# Reshaping a minibinder on the sheet of a bacterial cyclase

The binder covers a face of the beta sheet of a bacterial cyclase, where hydrophobic side chains are bordered by lysines and arginines. One binder strand pairs with the sheet's edge, while the binder's third helix and the following loop lie across the face.

Target sequence: MAFVLVRHKVRDYAKWKRAYDAHAPMRRKAALRQKALLRSVRNPKDVLILFQAASLSKAKAFTSSANLRKVMKEAGVVGKPEITHLK

Starting binder, 93 residues: MTLAELLERLKKKYGFAGEKIERRLKRRGVDPEEWEIKEMPQPDDPKDVIILFLSIIAHFSGGKISFDFDNFDFEKFLNGPDDDDEEEEEEDN

Computed backbone of the complex, before any changes:
């Protein structure tokens, strides 16, 4: 049983959230399920997301993929996402 | 709800577990009032709550702390005595 914690900033939370929700099927193909979504009170463009990963190898392949980088950029993610993989 | 409110609920039900998490957050400079929970399907599941907090602690440690949740004794953590010193190691054993 593995988990992935992702932290990143977004240009516009509402726009990002719509794109994030629309991409749920892509995350399901990678065997990821959202366990929590958090937003910073003081820095409301800053988000944390916890996923449960059925496969650590699939999660690492997904989180390092060029397709995910493109999808994140299009959704308004700015800078480098911070990703922590947990077993 | 914020992580602070979730933490207080954990402390009320599982005092030692909540106290241990609170101390670890403080050591890593994580302010639970800072983070608003927008979505959490099972906020009343103590396993999911522990995993969330420990994942945040690991993340803000910059990779110095890790957890092996397959071998994590959730019942000991939730119901055991305050033995905080055993869980401050920087690496997964």
């Amino acid at each position: 049983m593995a988990f992935v914690l992702v932290r990143h900033k977004v240009r516009d939370y509402a726009k990002w959230k719509r794109a994030y929700d629309a991409h749920a099927p892509m995350r399901r193909k990678a065997a990821l399920r959202q366990k929590a979504l958090l937003r910073s009170v003081r820095n409301p463009k800053d988000v944390l997301i916890l996923f449960q990963a059925a496969s650590l190898s699939k999660a690492k392949a997904f989180t390092s993929s060029a397709n995910l980088r493109k999808v994140m950029k299009e959704a308004g993610v700015v800078g480098k996402p911070e990703i922590t993989h947990l077993k | 709800m914020t992580l602070a409110e979730l933490l207080e609920r954990l402390k009320k039900k599982y005092g030692f577990a909540g106290e241990k998490i609170e101390r670890r957050l403080k050591r890593r400079g994580v302010d639970p009032e800072e983070w608003e929970i927008k979505e959490m399907p099972q906020p009343d599941d103590p396993k999911d709550v522990i995993i969330l907090f420990l994942s945040i602690i690991a993340h803000f440690s910059g990779g110095k702390i890790s957890f092996d949740f397959d071998n994590f004794d959730f019942e000991k953590f939730l119901n055991g005595p305050d033995d905080d010193d055993e869980e401050e190691e920087e690496e997964d054993n």

Every structure and binding outcome here is a prediction from a modelled complex, and none has been measured. Each candidate carries substitutions in the binder and is compared with the parent, the best design so far. Its substitutions are carried forward only if it ranks higher.

## The paired strand and its surroundings

Binder Glu33 and Ala58 graze target Val41 and Leu86, respectively, while Asp92 has no steady contact. What do Glu33Asp, Ala58Thr and Asp92Glu do together? Predicted binding is unchanged. Thr58 and the binder's Ser55 now pack on Leu86, apparently to little benefit.

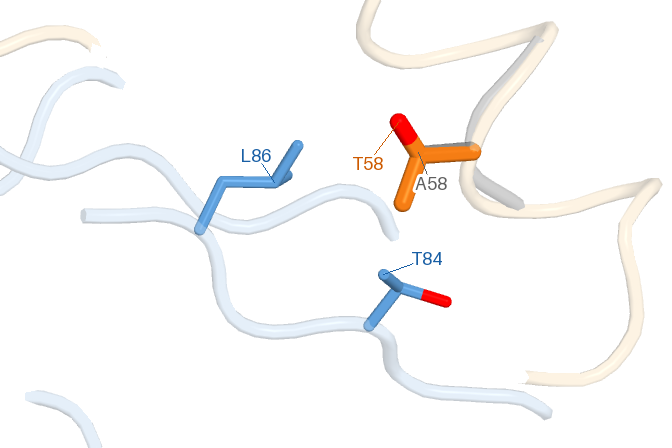
Ala58Thr beside target Thr84 and Leu86, with the old side chain gray, the new one orange and target residues blue. Dashes in these pictures mark polar contacts in a single prediction; the text counts only contacts that most of the models share.

Binder Glu39 forms a salt bridge with target Lys17, hydrogen-bonds to Gln34 and pairs with the backbone of Leu37, though it sits near the like-charged Asp21. How does Glu39Phe fare, along with Asp92Lys? The candidate ranks about the same. Phe39 keeps the backbone bond and rests on target Gln34, Lys35 and Ala36, so packing may compensate for the lost polar contacts.

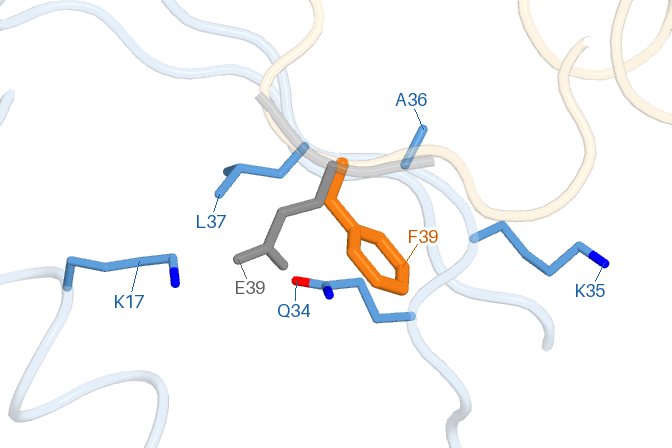
Glu39Phe with target Lys17, Gln34, Lys35, Ala36 and Leu37.

Binder Leu52 packs on target Ala36 and Leu50, and Asp68 forms a salt bridge with target Lys87. What if Leu52Phe and Asp68Asn accompany Glu39Arg? Computed binding goes down sharply. Arg39 faces the positive Lys17, Phe52 trades Leu50 for Leu38, and Asn68 loses the salt bridge. Any of these could contribute.

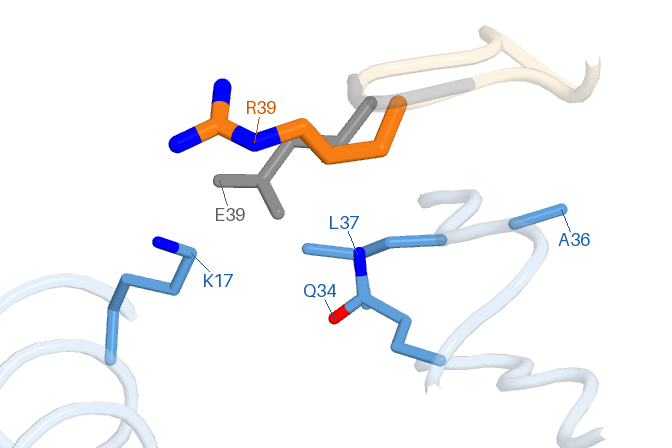
Glu39Arg with target Lys17, Gln34, Ala36 and Leu37.

Binder Lys38 pairs with target Leu37 and lies against the like-charged Arg39, whereas Gln42 makes no lasting contact. Does Lys38Glu, with Gln42Gly and Asp92Asn, make a difference? Predicted binding holds level. Glu38 removes the like-charge pairing and keeps the backbone bond, but forms no salt bridge, suggesting that charge matters little here.

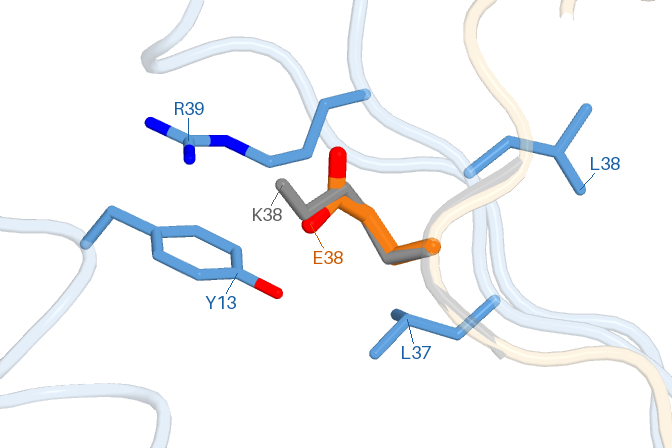
Lys38Glu with target Tyr13, Leu37, Leu38 and Arg39.

Just past the strand, binder Pro41 rests on target Lys35, and across the interface Asp70 hydrogen-bonds to the backbone of target Met1. What follows from Pro41Glu and Asp70Ser? Predicted binding is improved, and this candidate becomes the parent. Glu41 forms salt bridges with target Arg33 and Lys35 and a backbone hydrogen bond with Lys35, while Ser70 only brushes the target. Unlike proline, glutamate has a backbone NH to donate, so both charge and longer strand pairing may help.

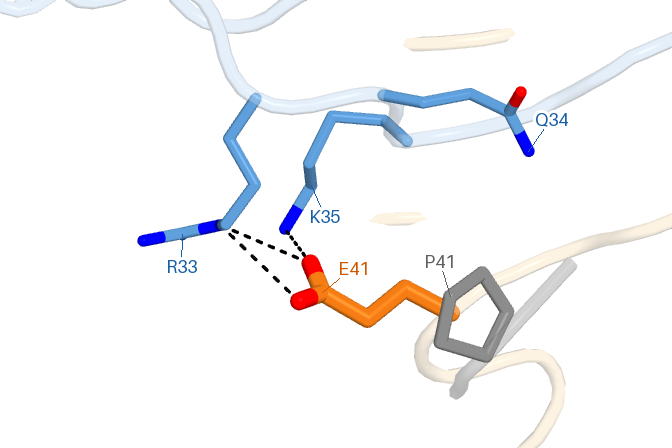
Pro41Glu with target Arg33, Gln34 and Lys35.

The binder's Glu39 and Glu41 now both meet positive target residues. How do Glu39Ile and Glu41Asp compare? Computed binding stays about the same. Ile39 gives up Lys17, and the shorter Asp41 loses Arg33 but keeps its salt bridge to Lys35. Both retain their backbone bonds, which may count for more than the lost charge pairs.

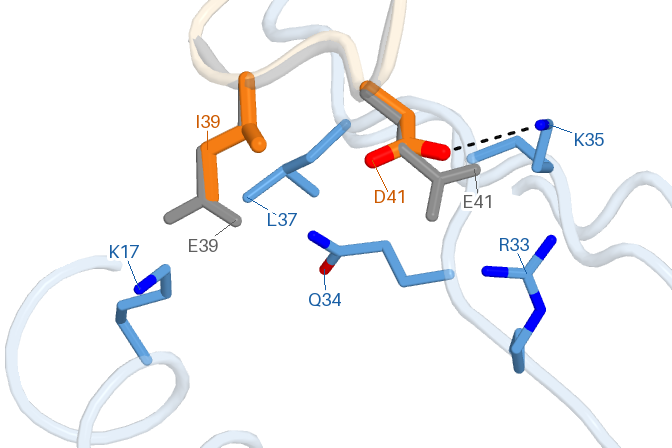
Glu39Ile and Glu41Asp with target Lys17, Arg33, Lys35 and Leu37.

## The hydrophobic face and its rim

Binder Ser55 lightly touches target Leu5, Leu50 and Leu86, and Phe67 skims Leu86 and Lys87. Do Ser55Thr and Phe67Leu shift the ranking? It stays much as it was. Thr55 packs on Leu50 and Leu86, and Leu67 on Leu86, but binder Phe69 loses that same leucine, so packing may simply be redistributed.

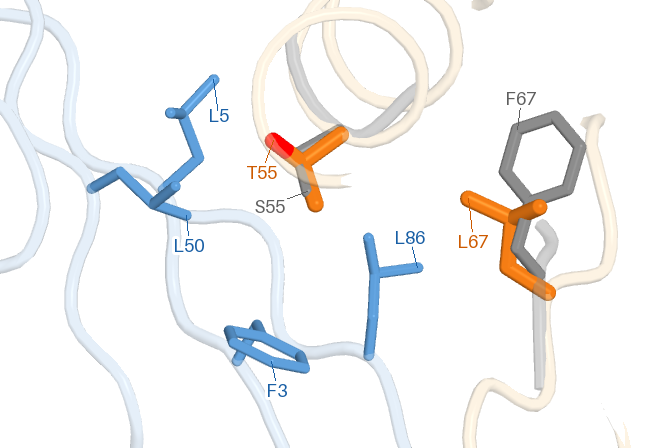
Ser55Thr and Phe67Leu with target Phe3, Leu5, Leu50 and Leu86.

In the parent, Phe69 packs on target Phe3 and Leu86 and bonds to the backbone of Lys87. What happens when Phe69Ala joins Phe67Leu and Ala58Tyr, at two positions that only graze Leu86? The modelled interface deteriorates badly. Ala69 keeps Phe3 and the backbone bond but loses Leu86, which Leu67 and Tyr58 now touch. Since Phe67Leu is tolerated in the previous candidate, the missing ring or the bulky tyrosine is the likelier cause.

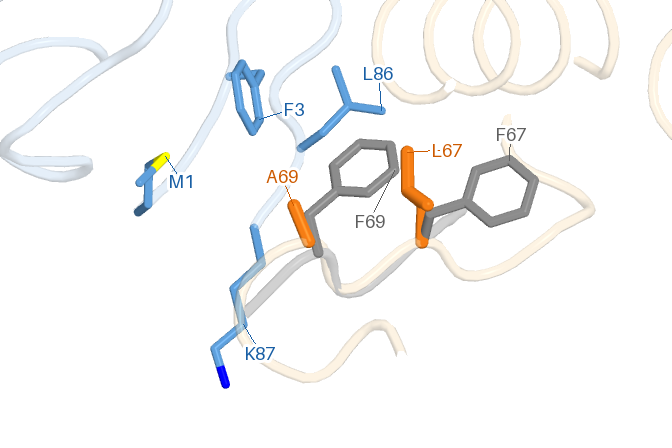
Phe69Ala and Phe67Leu with target Met1, Phe3, Leu86 and Lys87.

Leu3, in the binder's first helix, sits on target Leu38, and Glu41 pairs with target Arg33 and Lys35. Where do Leu3Arg and Glu41Leu lead? The candidate ranks far lower. Arg3 scarcely reaches Leu38, and Leu41 keeps its backbone bond and packing but cannot form salt bridges. Both the lost acid and a charge in place of a hydrophobic contact are plausible costs.

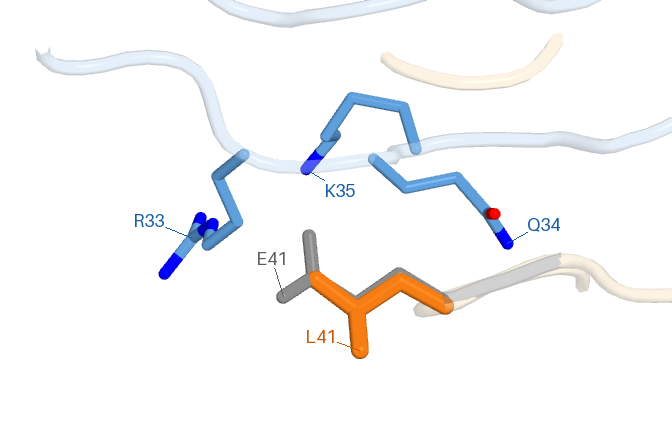
Glu41Leu with target Arg33, Gln34 and Lys35.

Binder Phe60 lies against target Arg7. What does Phe60Met do alongside Glu39Lys, which reverses the charge opposite target Lys17? Predicted binding is essentially unchanged. Met60 merely brushes Arg7 and Leu48, and Lys39 retains only its backbone bond. Position 39 thus seems able to carry a positive charge, so charge alone is a poor explanation for the drop in the Arg39 candidate.

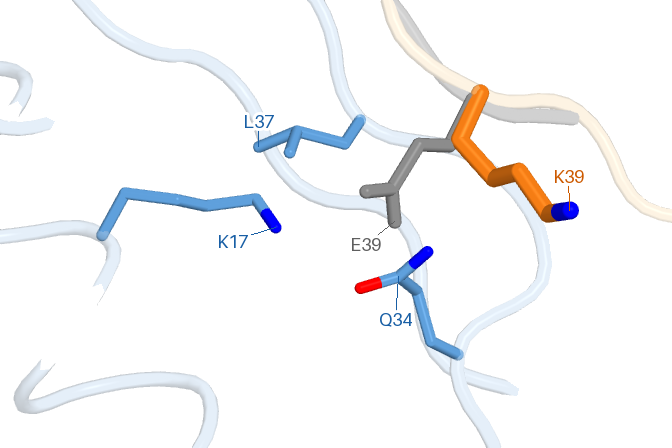
Glu39Lys with target Lys17, Gln34 and Leu37.

Binder Gly15 has no steady target contact, Lys38 lies on target Leu37 and Arg39, and Ser70 grazes Met1 and Lys87. How do Gly15Pro, Lys38Val and Ser70Asp fare? The candidate ranks level with the parent. Val38 adds packing on target Leu38, and Asp70 regains its bond to Met1. That this reversal is tolerated points to Glu41 as the source of the earlier gain.

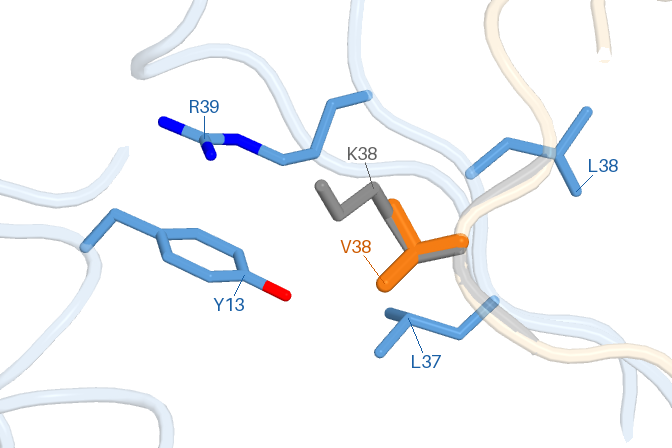
Lys38Val with target Tyr13, Leu37, Leu38 and Arg39.

Binder Leu52 sits on target Ala36 and Leu50, with the small Ser55 a helical turn away. What comes of Leu52Met and Ser55Arg? They are predicted to diminish binding greatly. Met52 loses Ala36, and Arg55 lies on target Phe3 and Leu86. Binder Asp48, Ile51 and Ile56 also lose their contacts with target Lys35, Phe3 and Leu48, respectively. A long, charged side chain on this hydrophobic patch may unseat the helix.

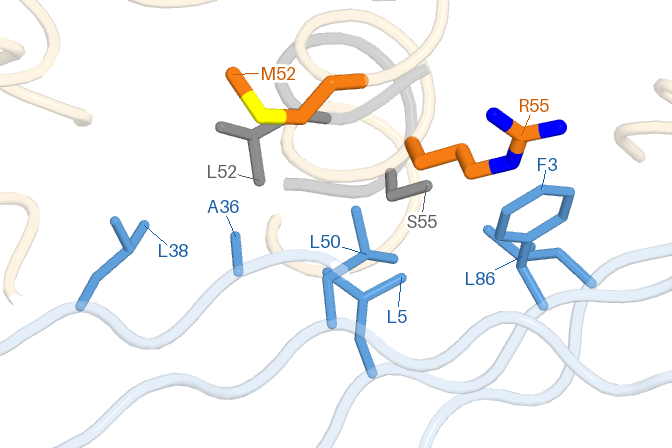
Ser55Arg and Leu52Met with target Phe3, Leu5, Ala36, Leu50 and Leu86.

## The strand's nonpolar contacts and the flanking loops

Binder Trp35 spans target Leu38, Arg39, Ser40, Asp46 and Leu48, while Ile37 touches Leu38 and Phe69 covers Phe3 and Leu86. What is the effect of Trp35Tyr, Ile37Val and Phe69Val? Computed binding goes down. Tyr35 reaches only Ser40 and Leu48, whereas both valines keep their predecessors' partners. Losing the broad indole ring is a likely cause, though the smaller valines may share the cost.

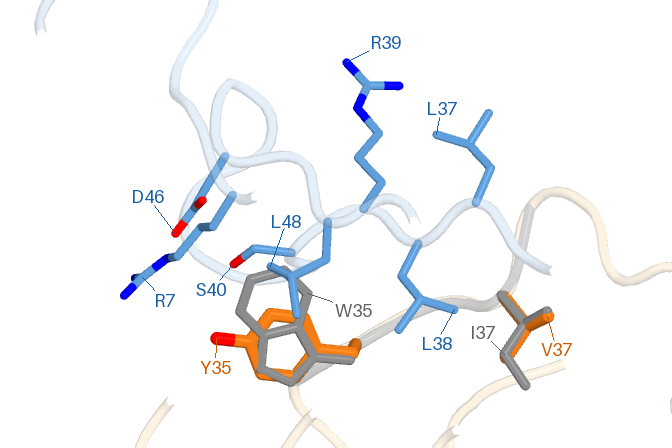
Trp35Tyr and Ile37Val with target Leu38, Arg39, Ser40, Asp46 and Leu48.

In the parent, Glu34 bonds to the backbones of target Val41 and Arg42 and forms a salt bridge with Arg42. What if Glu34Leu is paired with Phe69Trp, a larger ring over target Phe3 and Leu86? Predicted binding is reduced. Leu34 keeps only the Val41 bond, and Trp69 loses Leu86 and its backbone bond to Lys87. Either end of the interface could be responsible.

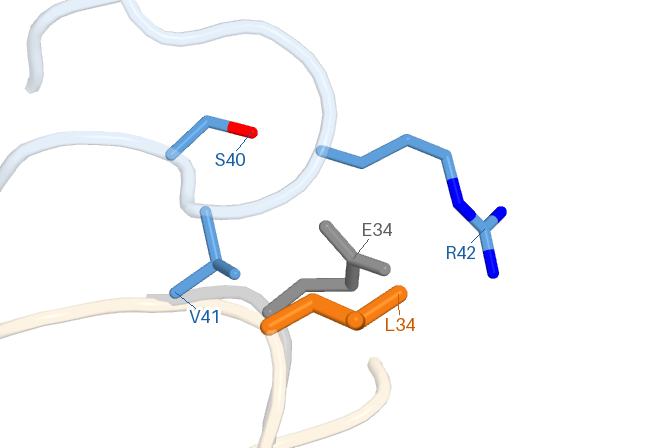
Glu34Leu with target Ser40, Val41 and Arg42.

Binder Leu3 and Ile37 both pack on target Leu38. How do Leu3Met and Ile37Ser fare with Lys38Val, next door on the strand? The candidate ranks lower. Met3 still packs on Leu38, but Ser37 hardly reaches it, and binder Met40 loses target Ala36. With Val38 tolerated earlier, the small, polar serine is the leading suspect.

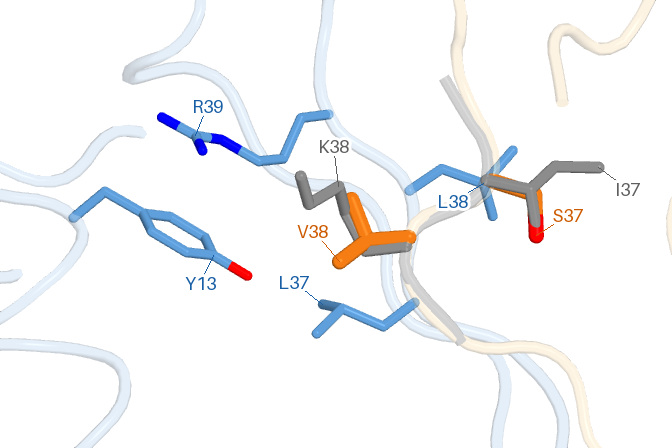
Lys38Val and Ile37Ser with target Tyr13, Leu37, Leu38 and Arg39.

Binder Glu39 reaches target Lys17, and Phe69 lies on target Phe3 and Leu86. What do Glu39Asp and Phe69Asn bring? The modelled interface deteriorates. Asp39 loses Lys17 but keeps its bond to Gln34, while Asn69 gains a hydrogen bond to Met1 and loses Leu86. Other candidates give up Lys17 without penalty, so the missing phenyl ring probably matters more.

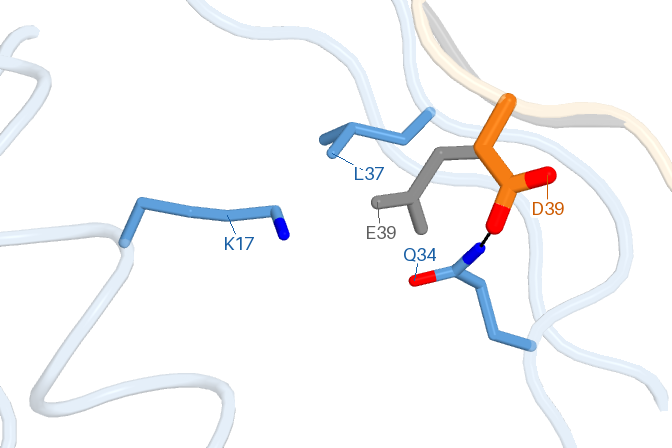
Glu39Asp with target Lys17, Gln34 and Leu37.

## Along the third helix

Binder Leu52 contacts target Ala36 and Leu50, while Ser55 and Ser70 touch the target only lightly. What happens with Leu52Met, Ser55Thr and Ser70Asp? Computed binding goes down. Thr55 packs on target Leu5, Leu50 and Leu86, and Asp70 bonds to Met1, but Met52 again loses Ala36. The other substitutions both appear in candidates that hold level, which suggests that methionine fits less well than branched leucine.

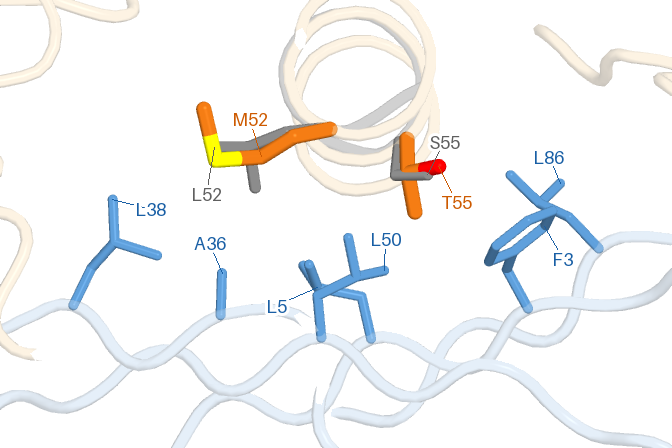
Ser55Thr and Leu52Met with target Leu5, Ala36, Leu50 and Leu86.

Binder Leu52 and Phe60 rest on target Ala36 and Leu50 and on Arg7, respectively. How does the interface respond to Leu52Trp and Phe60Trp? Predicted binding is reduced. Trp60 packs on Arg7 and Leu48, while Trp52 swaps Ala36 for Lys35. Binder Met40 also loses Ala36, and Asp48 its salt bridge, hinting that the indole at 52 crowds its neighbours.

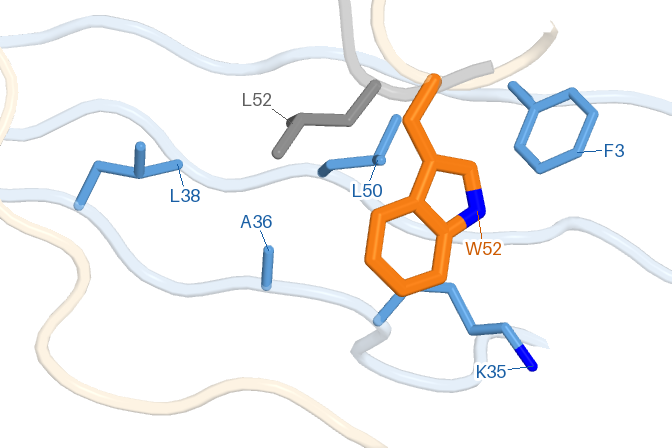
Leu52Trp with target Phe3, Lys35, Ala36, Leu38 and Leu50.

Binder Asp48 forms a salt bridge with target Lys35. His59 packs on target Leu5, Arg7 and Glu82 and hydrogen-bonds to Glu82 and Thr84, while the binder's own Asp82 has no steady contact. What do Asp48Met, His59Asn and Asp82Ser do? They are predicted to boost binding, and this candidate replaces the parent. Asn59 hydrogen-bonds to the backbones of Leu5 and Glu82, as well as to Arg7 and Thr84. Met48 packs on Lys35, which gains a hydrogen bond from binder Gln42. An amide that both donates and accepts hydrogen bonds may suit this site, although no candidate tests it alone.

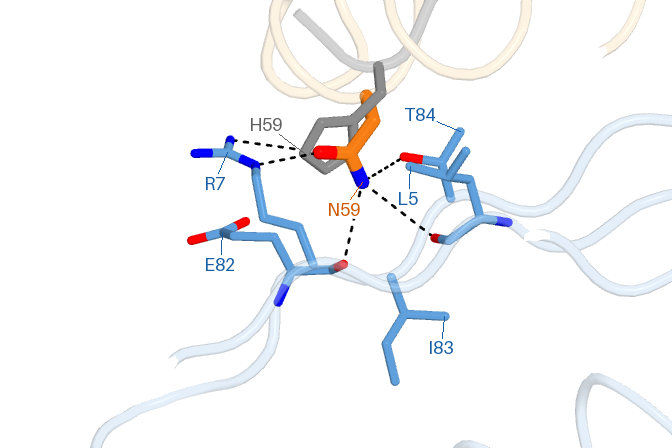
His59Asn with target Leu5, Arg7, Glu82, Ile83 and Thr84.

## What this surface asks of a binder

The best design overall carries Pro41Glu, Asp48Met, His59Asn, Asp70Ser and Asp82Ser. It ranks higher than the start, and its interface is predicted with confidence.

Final binder: MTLAELLERLKKKYGFAGEKIERRLKRRGVDPEEWEIKEMEQPDDPKMVIILFLSIIANFSGGKISFDFSNFDFEKFLNGPSDDDEEEEEEDN

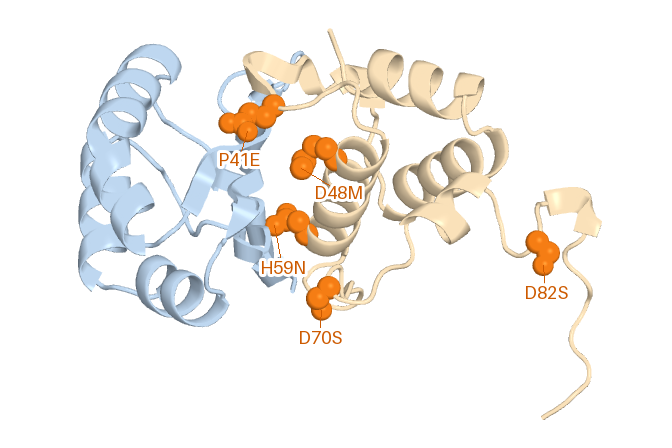
The whole final complex, with the target pale blue, the binder pale orange and side chains that differ from the start as orange spheres.

Most substitutions are tested in groups, so individual preferences remain inferences. The predictions favor a binder strand paired with the target's edge from Lys35 to Val41, with an acid at each end: Glu34 facing target Arg42, and glutamate or aspartate at 41 facing target Lys35. Between them, binder positions 38 and 39 keep their backbone bonds with varied side chains.

On the hydrophobic face, they favor binder Trp35 and Ile37, together with Leu3, around target Leu38. They also favor Leu52 over target Ala36 and Leu50, a small serine or threonine at 55, and Phe69 over target Phe3 and Leu86. At the rim, the favored combination places Asn59 among the target's hydrogen-bonding groups and Met48 against Lys35.

The changes to avoid are those found in lower-ranking candidates: arginine at binder position 3 or 55, a smaller ring at 35, serine at 37, leucine in place of either flanking acid, and replacements for Leu52 or Phe69, even ones that remain hydrophobic.